User: The target is a bacterial DUF2282 domain-containing protein: MNTVTRLLFLLPLFASAAAMADTYPKRTLVAGSMVCCKAGDWTKMVEASLDQDEDEAGRLIESGKCRTISTATKVNFIEGPKDGDKSALIQLPSGKTAMTANGWLR

The starting nanobody is: EVQLVESGGGLVQPGRSLTLSCAASGSITSSDWLGWYRQAPGKQRELVAAILADETYYADSVKGRFTISRDNAKNSIYLQMNSLRPEDTALYYCARRDGEYFGRLYWGQGTQVTVSS

A model of the two together, with the target as the first chain:
Amino acid sequence: MNTVTRLLFLLPLFASAAAMADTYPKRTLVAGSMVCCKAGDWTKMVEASLDQDEDEAGRLIESGKCRTISTATKVNFIEGPKDGDKSALIQLPSGKTAMTANGWLR
Amino acid sequence: EVQLVESGGGLVQPGRSLTLSCAASGSITSSDWLGWYRQAPGKQRELVAAILADETYYADSVKGRFTISRDNAKNSIYLQMNSLRPEDTALYYCARRDGEYFGRLYWGQGTQVTVSS
Repeated sequence: MNTVTRLLFLLPLFASAAAMADTYPKRTLVAGSMVCCKAGDWTKMVEASLDQDEDEAGRLIESGKCRTISTATKVNFIEGPKDGDKSALIQLPSGKTAMTANGWLR
Repeated sequence: EVQLVESGGGLVQPGRSLTLSCAASGSITSSDWLGWYRQAPGKQRELVAAILADETYYADSVKGRFTISRDNAKNSIYLQMNSLRPEDTALYYCARRDGEYFGRLYWGQGTQVTVSS
């Protein structure tokens, strides 16, 4: 009985489908990267950056919708890029989700 | 303080190739937004190509002909321009947006590319 119970908790390679479905891989978000709270804000930030729209980029920072990550930060990797999309959905240590560039995740 | 110095511009014939280089005074990191922009006389400055987090973006007018790249060991950004056309004639600027100073954009002084027969 005790061995079977430990087997359910100690099977990272044999983890039940339920346990693996609840676990996200860890990645490291590099220092100096950017995160935005929502996918729409991330899209606006990328477009502003590409279009040289300093006012819009600044507004996204000042409103708290996007922010720079000053220290390399371990995050949960929820979802990677899809067709035509170069972003990733992550979960920060606070538990909140955010969007960032997939290429900033190590 | 960040300085960017472009080089490699010149006068070339249509159909030829040219490589632009941009030397940065500080280390280029994966968090940087890097780009090449151009401005033809009487026109607004436009995006040519950019790198964000190892992903590349191109203006439709240069896709398949131009390639942006970087070499972090040399603190340099490159633009390989193939199959040049007269409409590619412009002053080409290197740009860097430091990830830590997101919202701040640094420009080089530009290098002239003239495509003429």

Advisor: Every structure and effect described here is computed by a prediction model, not measured.

User: Binder S30, in CDR1, hydrogen-bonds to target R106 and, through its backbone, to target W104. What does S30->Y do?

Advisor: It is predicted to be tolerated, and the starting design remains the running best. Tyrosine keeps the backbone bond but loses the one to R106, which therefore seems dispensable.

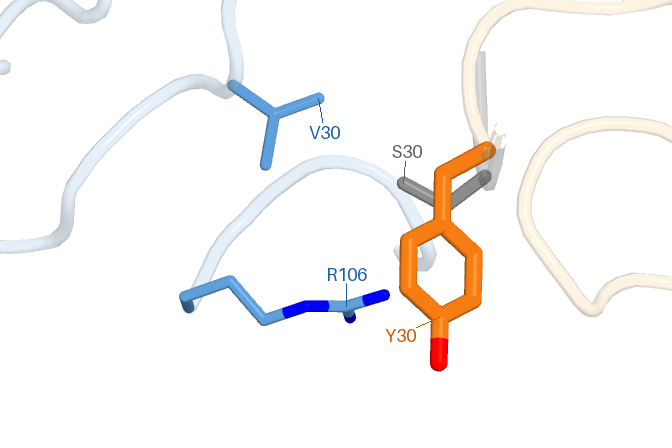
S30->Y beside target V30 and R106, with the old side chain gray, the new one orange and target residues blue. Dashes in these pictures mark polar contacts in a single prediction; the text goes by what most predictions agree on, which may be fewer bonds.

User: And S30->F, replacing that same serine?

Advisor: Predicted binding is about the same. Phenylalanine rests against target R106 and retains the backbone bond to target W104, which needs no particular side chain.

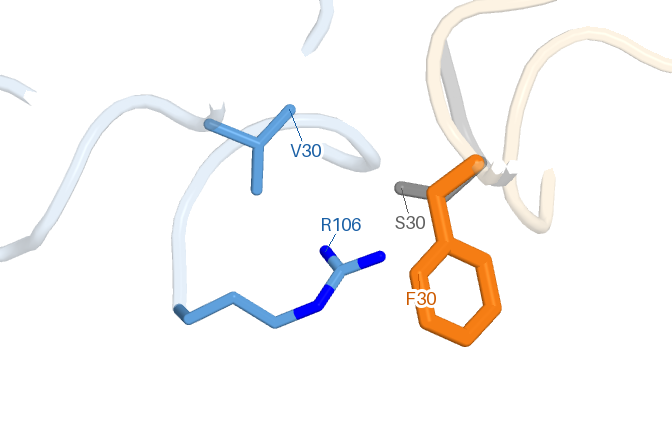
S30->F with target V30 and R106.

User: Binder D54, in CDR2, only grazes target G103 and R106. How does D54->R fare?

Advisor: It is computed to be neutral. Arginine lies against both residues, but the closeness of two positive charges may offset that gain. Binder D32 picks up target W104, while binder S30, S31 and A53 lose contacts.

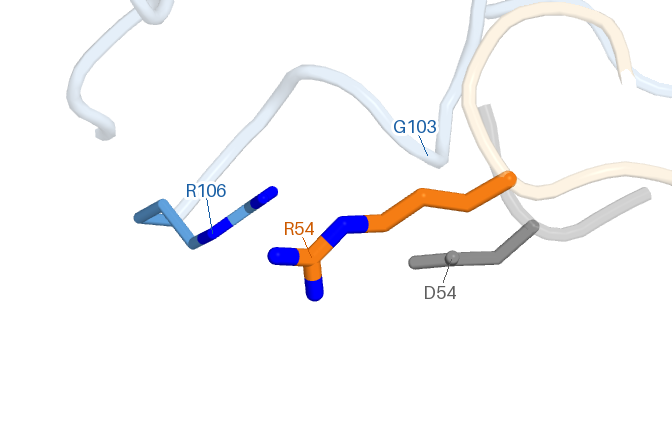
D54->R with target G103 and R106.

User: In CDR3, binder R97 hydrogen-bonds to target S49 and forms a salt bridge with target E54. What about R97->Y?

Advisor: This design underperforms badly in silico and cannot be placed reliably on the target. Losing the charge pair is a likely cause, though the rigid ring may also fit poorly.

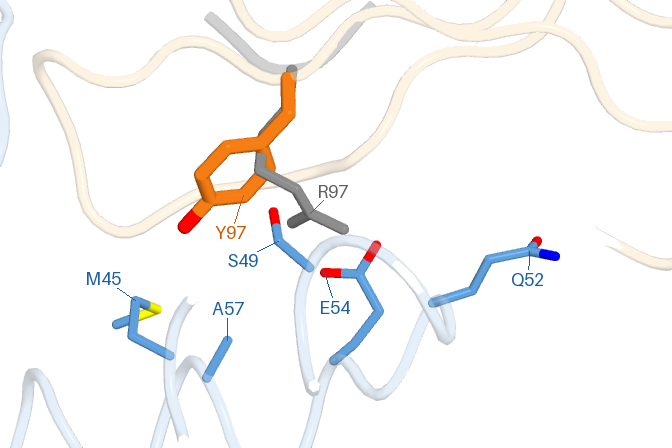
R97->Y overlaid on the earlier pose, with target M45, S49, Q52, E54 and A57.

User: Binder E100, also in CDR3, skims target G32 and T68. Does E100->Q matter?

Advisor: Predicted binding hardly moves. Glutamine stays just as peripheral, suggesting that the charge contributes little. Elsewhere, binder F102 gains target G58 and binder W33 loses target W104.

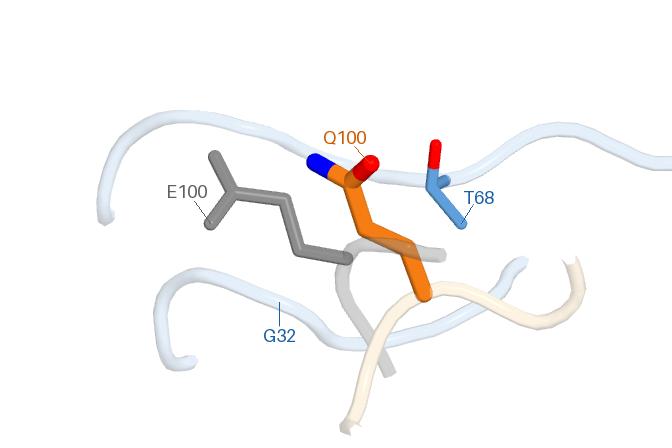
E100->Q with target G32 and T68.

User: The backbone of binder T56, in CDR2, hydrogen-bonds to target K86. What follows from T56->R?

Advisor: The design ties with the running best in silico. The bond disappears and arginine only brushes K86, so that bond appears unnecessary.

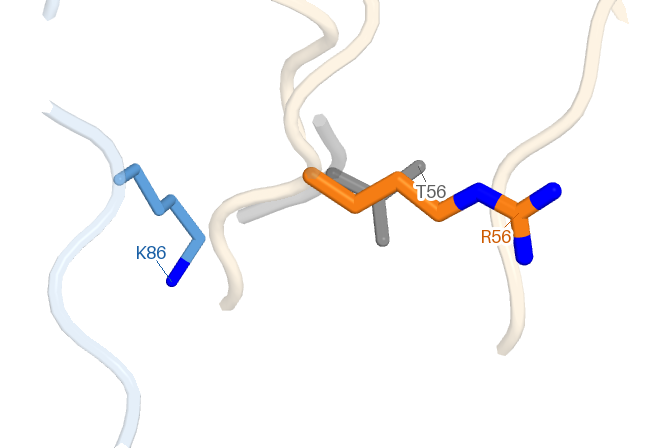
T56->R with target K86.

User: Back at binder E100, on the fringe of target G32 and T68, what about E100->S?

Advisor: It is predicted to be tolerated. Serine makes the same faint contacts, so length seems to matter as little as charge. The running best is still the starting design.

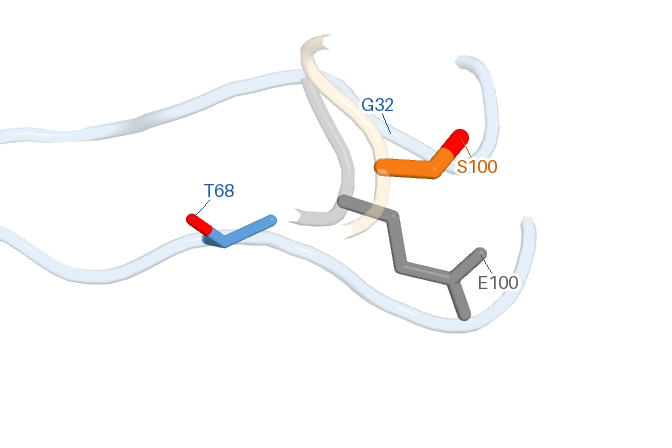
E100->S with target G32 and T68.

User: Binder S31, in CDR1, sits against target G32. What does S31->V do?

Advisor: It is predicted to improve binding, and this design becomes the running best. Valine keeps G32 and also reaches target S33 and W104. Its branched, nonpolar side chain probably covers the surface beside the tryptophan better than a small hydroxyl can.

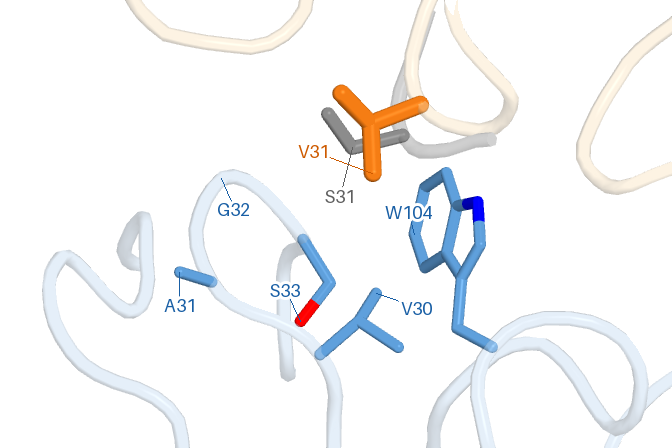
S31->V with target V30, A31, G32, S33 and W104.

User: With V31 in place, binder Y57 in CDR2 contacts target V46, L50 and K86. How does Y57->V compare?

Advisor: Predicted binding is much weaker, with no dependable pose. Valine is hydrophobic, but it probably lacks the reach and breadth of the ring over this largely nonpolar patch.

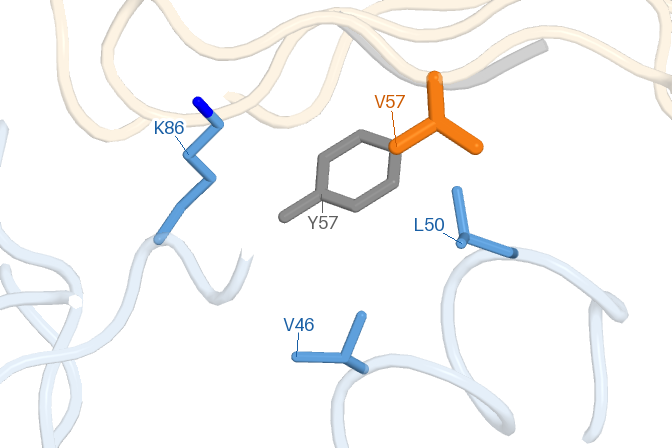
Y57->V with target V46, L50 and K86.

User: Binder F102, in CDR3, nestles against target M34, M45 and I61. What happens with F102->W?

Advisor: The mutation is computed to be neutral. Tryptophan meets the same hydrophobic residues, and its larger ring apparently adds nothing useful.

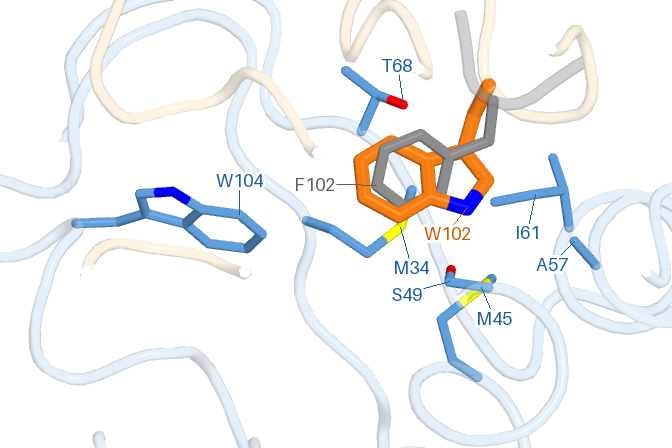
F102->W with nearby target residues, including M34, M45 and I61.

User: And F102->Y, starting from those same contacts?

Advisor: Predicted binding again holds level, so phenylalanine stays. Tyrosine keeps target I61 and trades the methionines for target G58. Its hydroxyl may favor a more exposed position, and the exact placement of the ring seems uncritical.

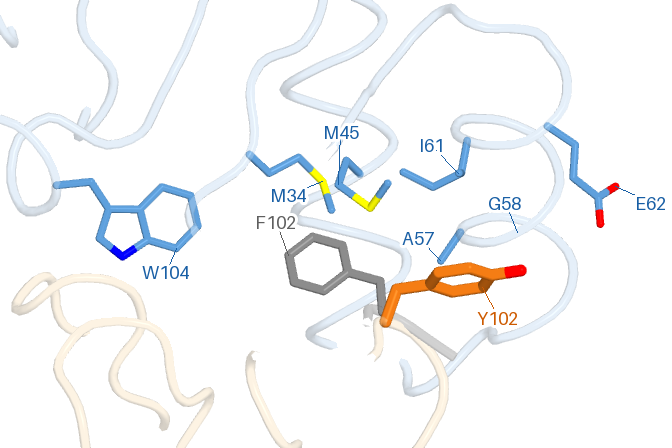
F102->Y with nearby target residues, including M34, M45, G58 and I61.

User: Returning to binder Y57 on target V46, L50 and K86, what about Y57->Q?

Advisor: It is predicted to be severely damaging, leaving no trustworthy pose. Glutamine is longer than valine, but polar and flexible. That neither can stand in for tyrosine suggests a need for a broad aromatic surface.

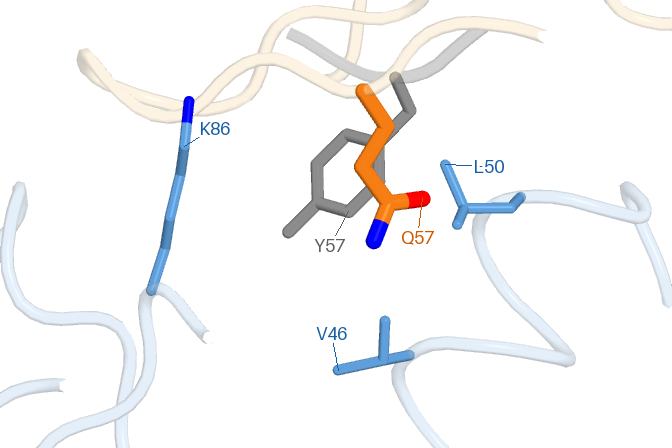
Y57->Q with target V46, L50 and K86.

User: Binder E55, in CDR2, leans on target K86. What does E55->L do?

Advisor: This design outperforms the running best by a wide margin in silico and replaces it, carrying V31 forward. Leucine keeps K86 and adds target V46, L50 and A101, a nonpolar patch that probably suits it far better than a carboxylate.

The pose also shifts. Binder W33 leaves target V46 and S49, meets target Q52 and hydrogen-bonds to the backbone of target L50, while binder Y37 loses its bond to that backbone. Binder D54 now touches target K86. This rearrangement may supply part of the gain.

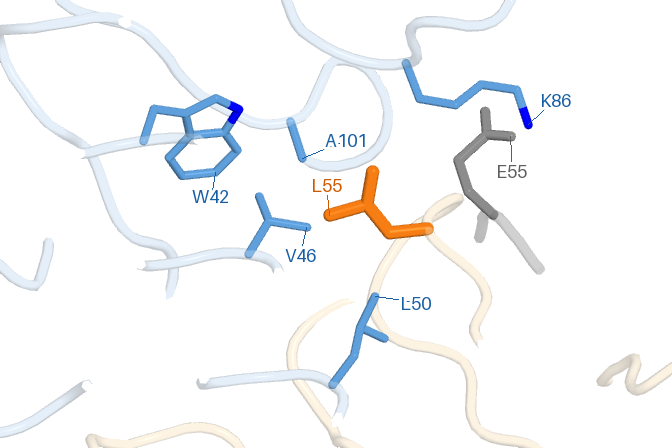
E55->L with target W42, V46, L50, K86 and A101.

User: Binder A50, in CDR2, has only glancing contact with target L50. How does A50->W fare?

Advisor: It is computed to be highly unfavorable, and no reliable complex emerges. Light contact need not mean spare room: tryptophan probably crowds the target helix or neighboring binder side chains.

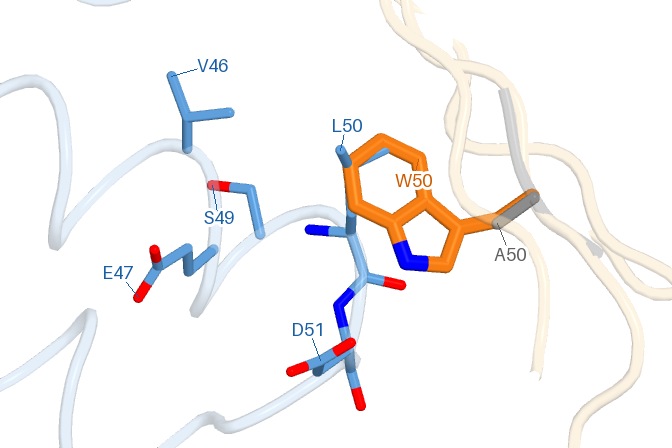
A50->W overlaid on the earlier pose, with target V46, E47, S49, L50 and D51.

User: In the running best, binder Y101 in CDR3 lies on target G58, I61 and T68. What about Y101->V?

Advisor: It is predicted to be tolerated, and is not carried forward. Valine instead contacts target S49, Q52, E54 and A57, while binder F102 gives up Q52 and E54. Binder E100 gains target M34 and W104, plus a backbone hydrogen bond to target Q52. The loop seems to compensate by rearranging.

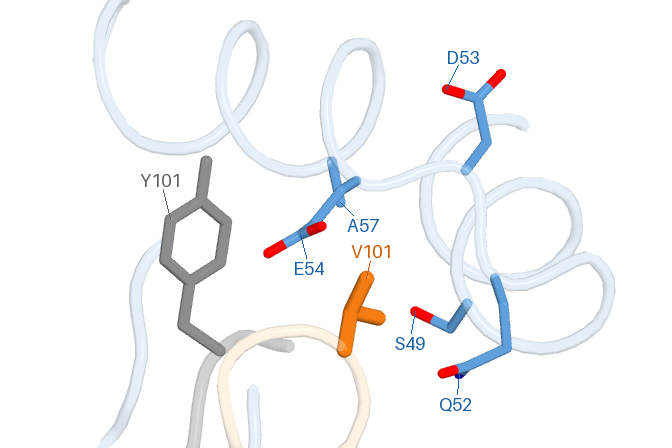
Y101->V with the old binder overlaid on the new pose, beside target S49, Q52, D53, E54 and A57.

User: Binder D54 now touches target K86 and hydrogen-bonds to the backbone of target G103. What does D54->S do?

Advisor: It is predicted to impair binding sharply, with no credible pose. Serine may be too short to keep the bond, and it offers no negative charge near the lysine. D54->R is tolerated in the earlier pose, where aspartate is scarcely engaged, so the shift may be what makes this position sensitive.

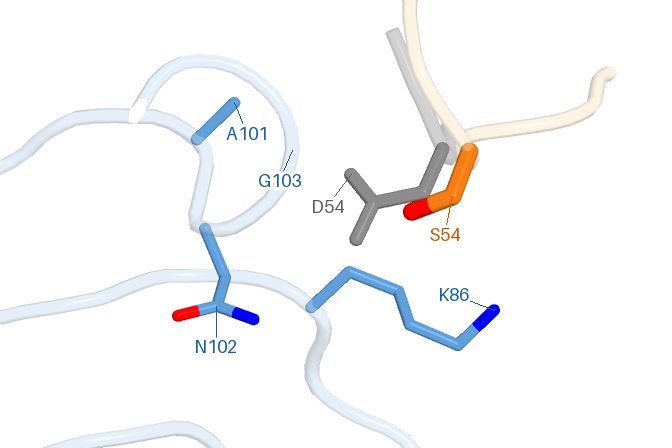
D54->S overlaid on the earlier pose, with target K86, A101, N102 and G103.

User: Which design is best overall?

Advisor: The one combining S31->V and E55->L. Its predicted binding is far stronger than the starting design's, and its interface is modelled with confidence.

Its sequence is: EVQLVESGGGLVQPGRSLTLSCAASGSITSVDWLGWYRQAPGKQRELVAAILADLTYYADSVKGRFTISRDNAKNSIYLQMNSLRPEDTALYYCARRDGEYFGRLYWGQGTQVTVSS

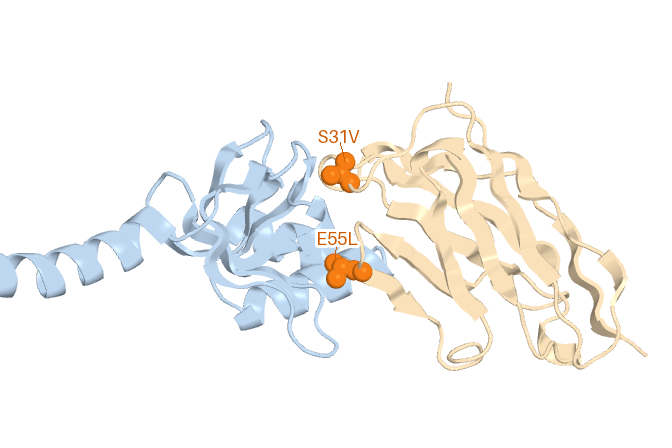
The whole final complex, target pale blue and binder pale orange, with the side chains from S31->V and E55->L as orange spheres.

User: What does this target want from a binder?

Advisor: The predictions favor nonpolar side chains of modest size at binder positions 31 and 55: valine against target G32 and W104, and leucine against target V46, L50, K86 and A101. They also favor keeping the aromatic binder Y57 on target L50.

Around this hydrophobic center, they favor matched polar groups. Binder D54 bonds to the target G103 backbone beside target K86, and binder R97 pairs with target E54 while bonding to target Q52. Binder W33, L52 and A53 also line the interface, though no mutation tests them.

Binder positions 30, 56, 100, 101 and 102 accept the replacements tried without a predicted gain, although only aromatics are tested at 102. The predictions argue against great bulk at binder position 50, losing the ring at 57, replacing the positive charge at 97 with tyrosine, and trimming D54 to serine once L55 is present.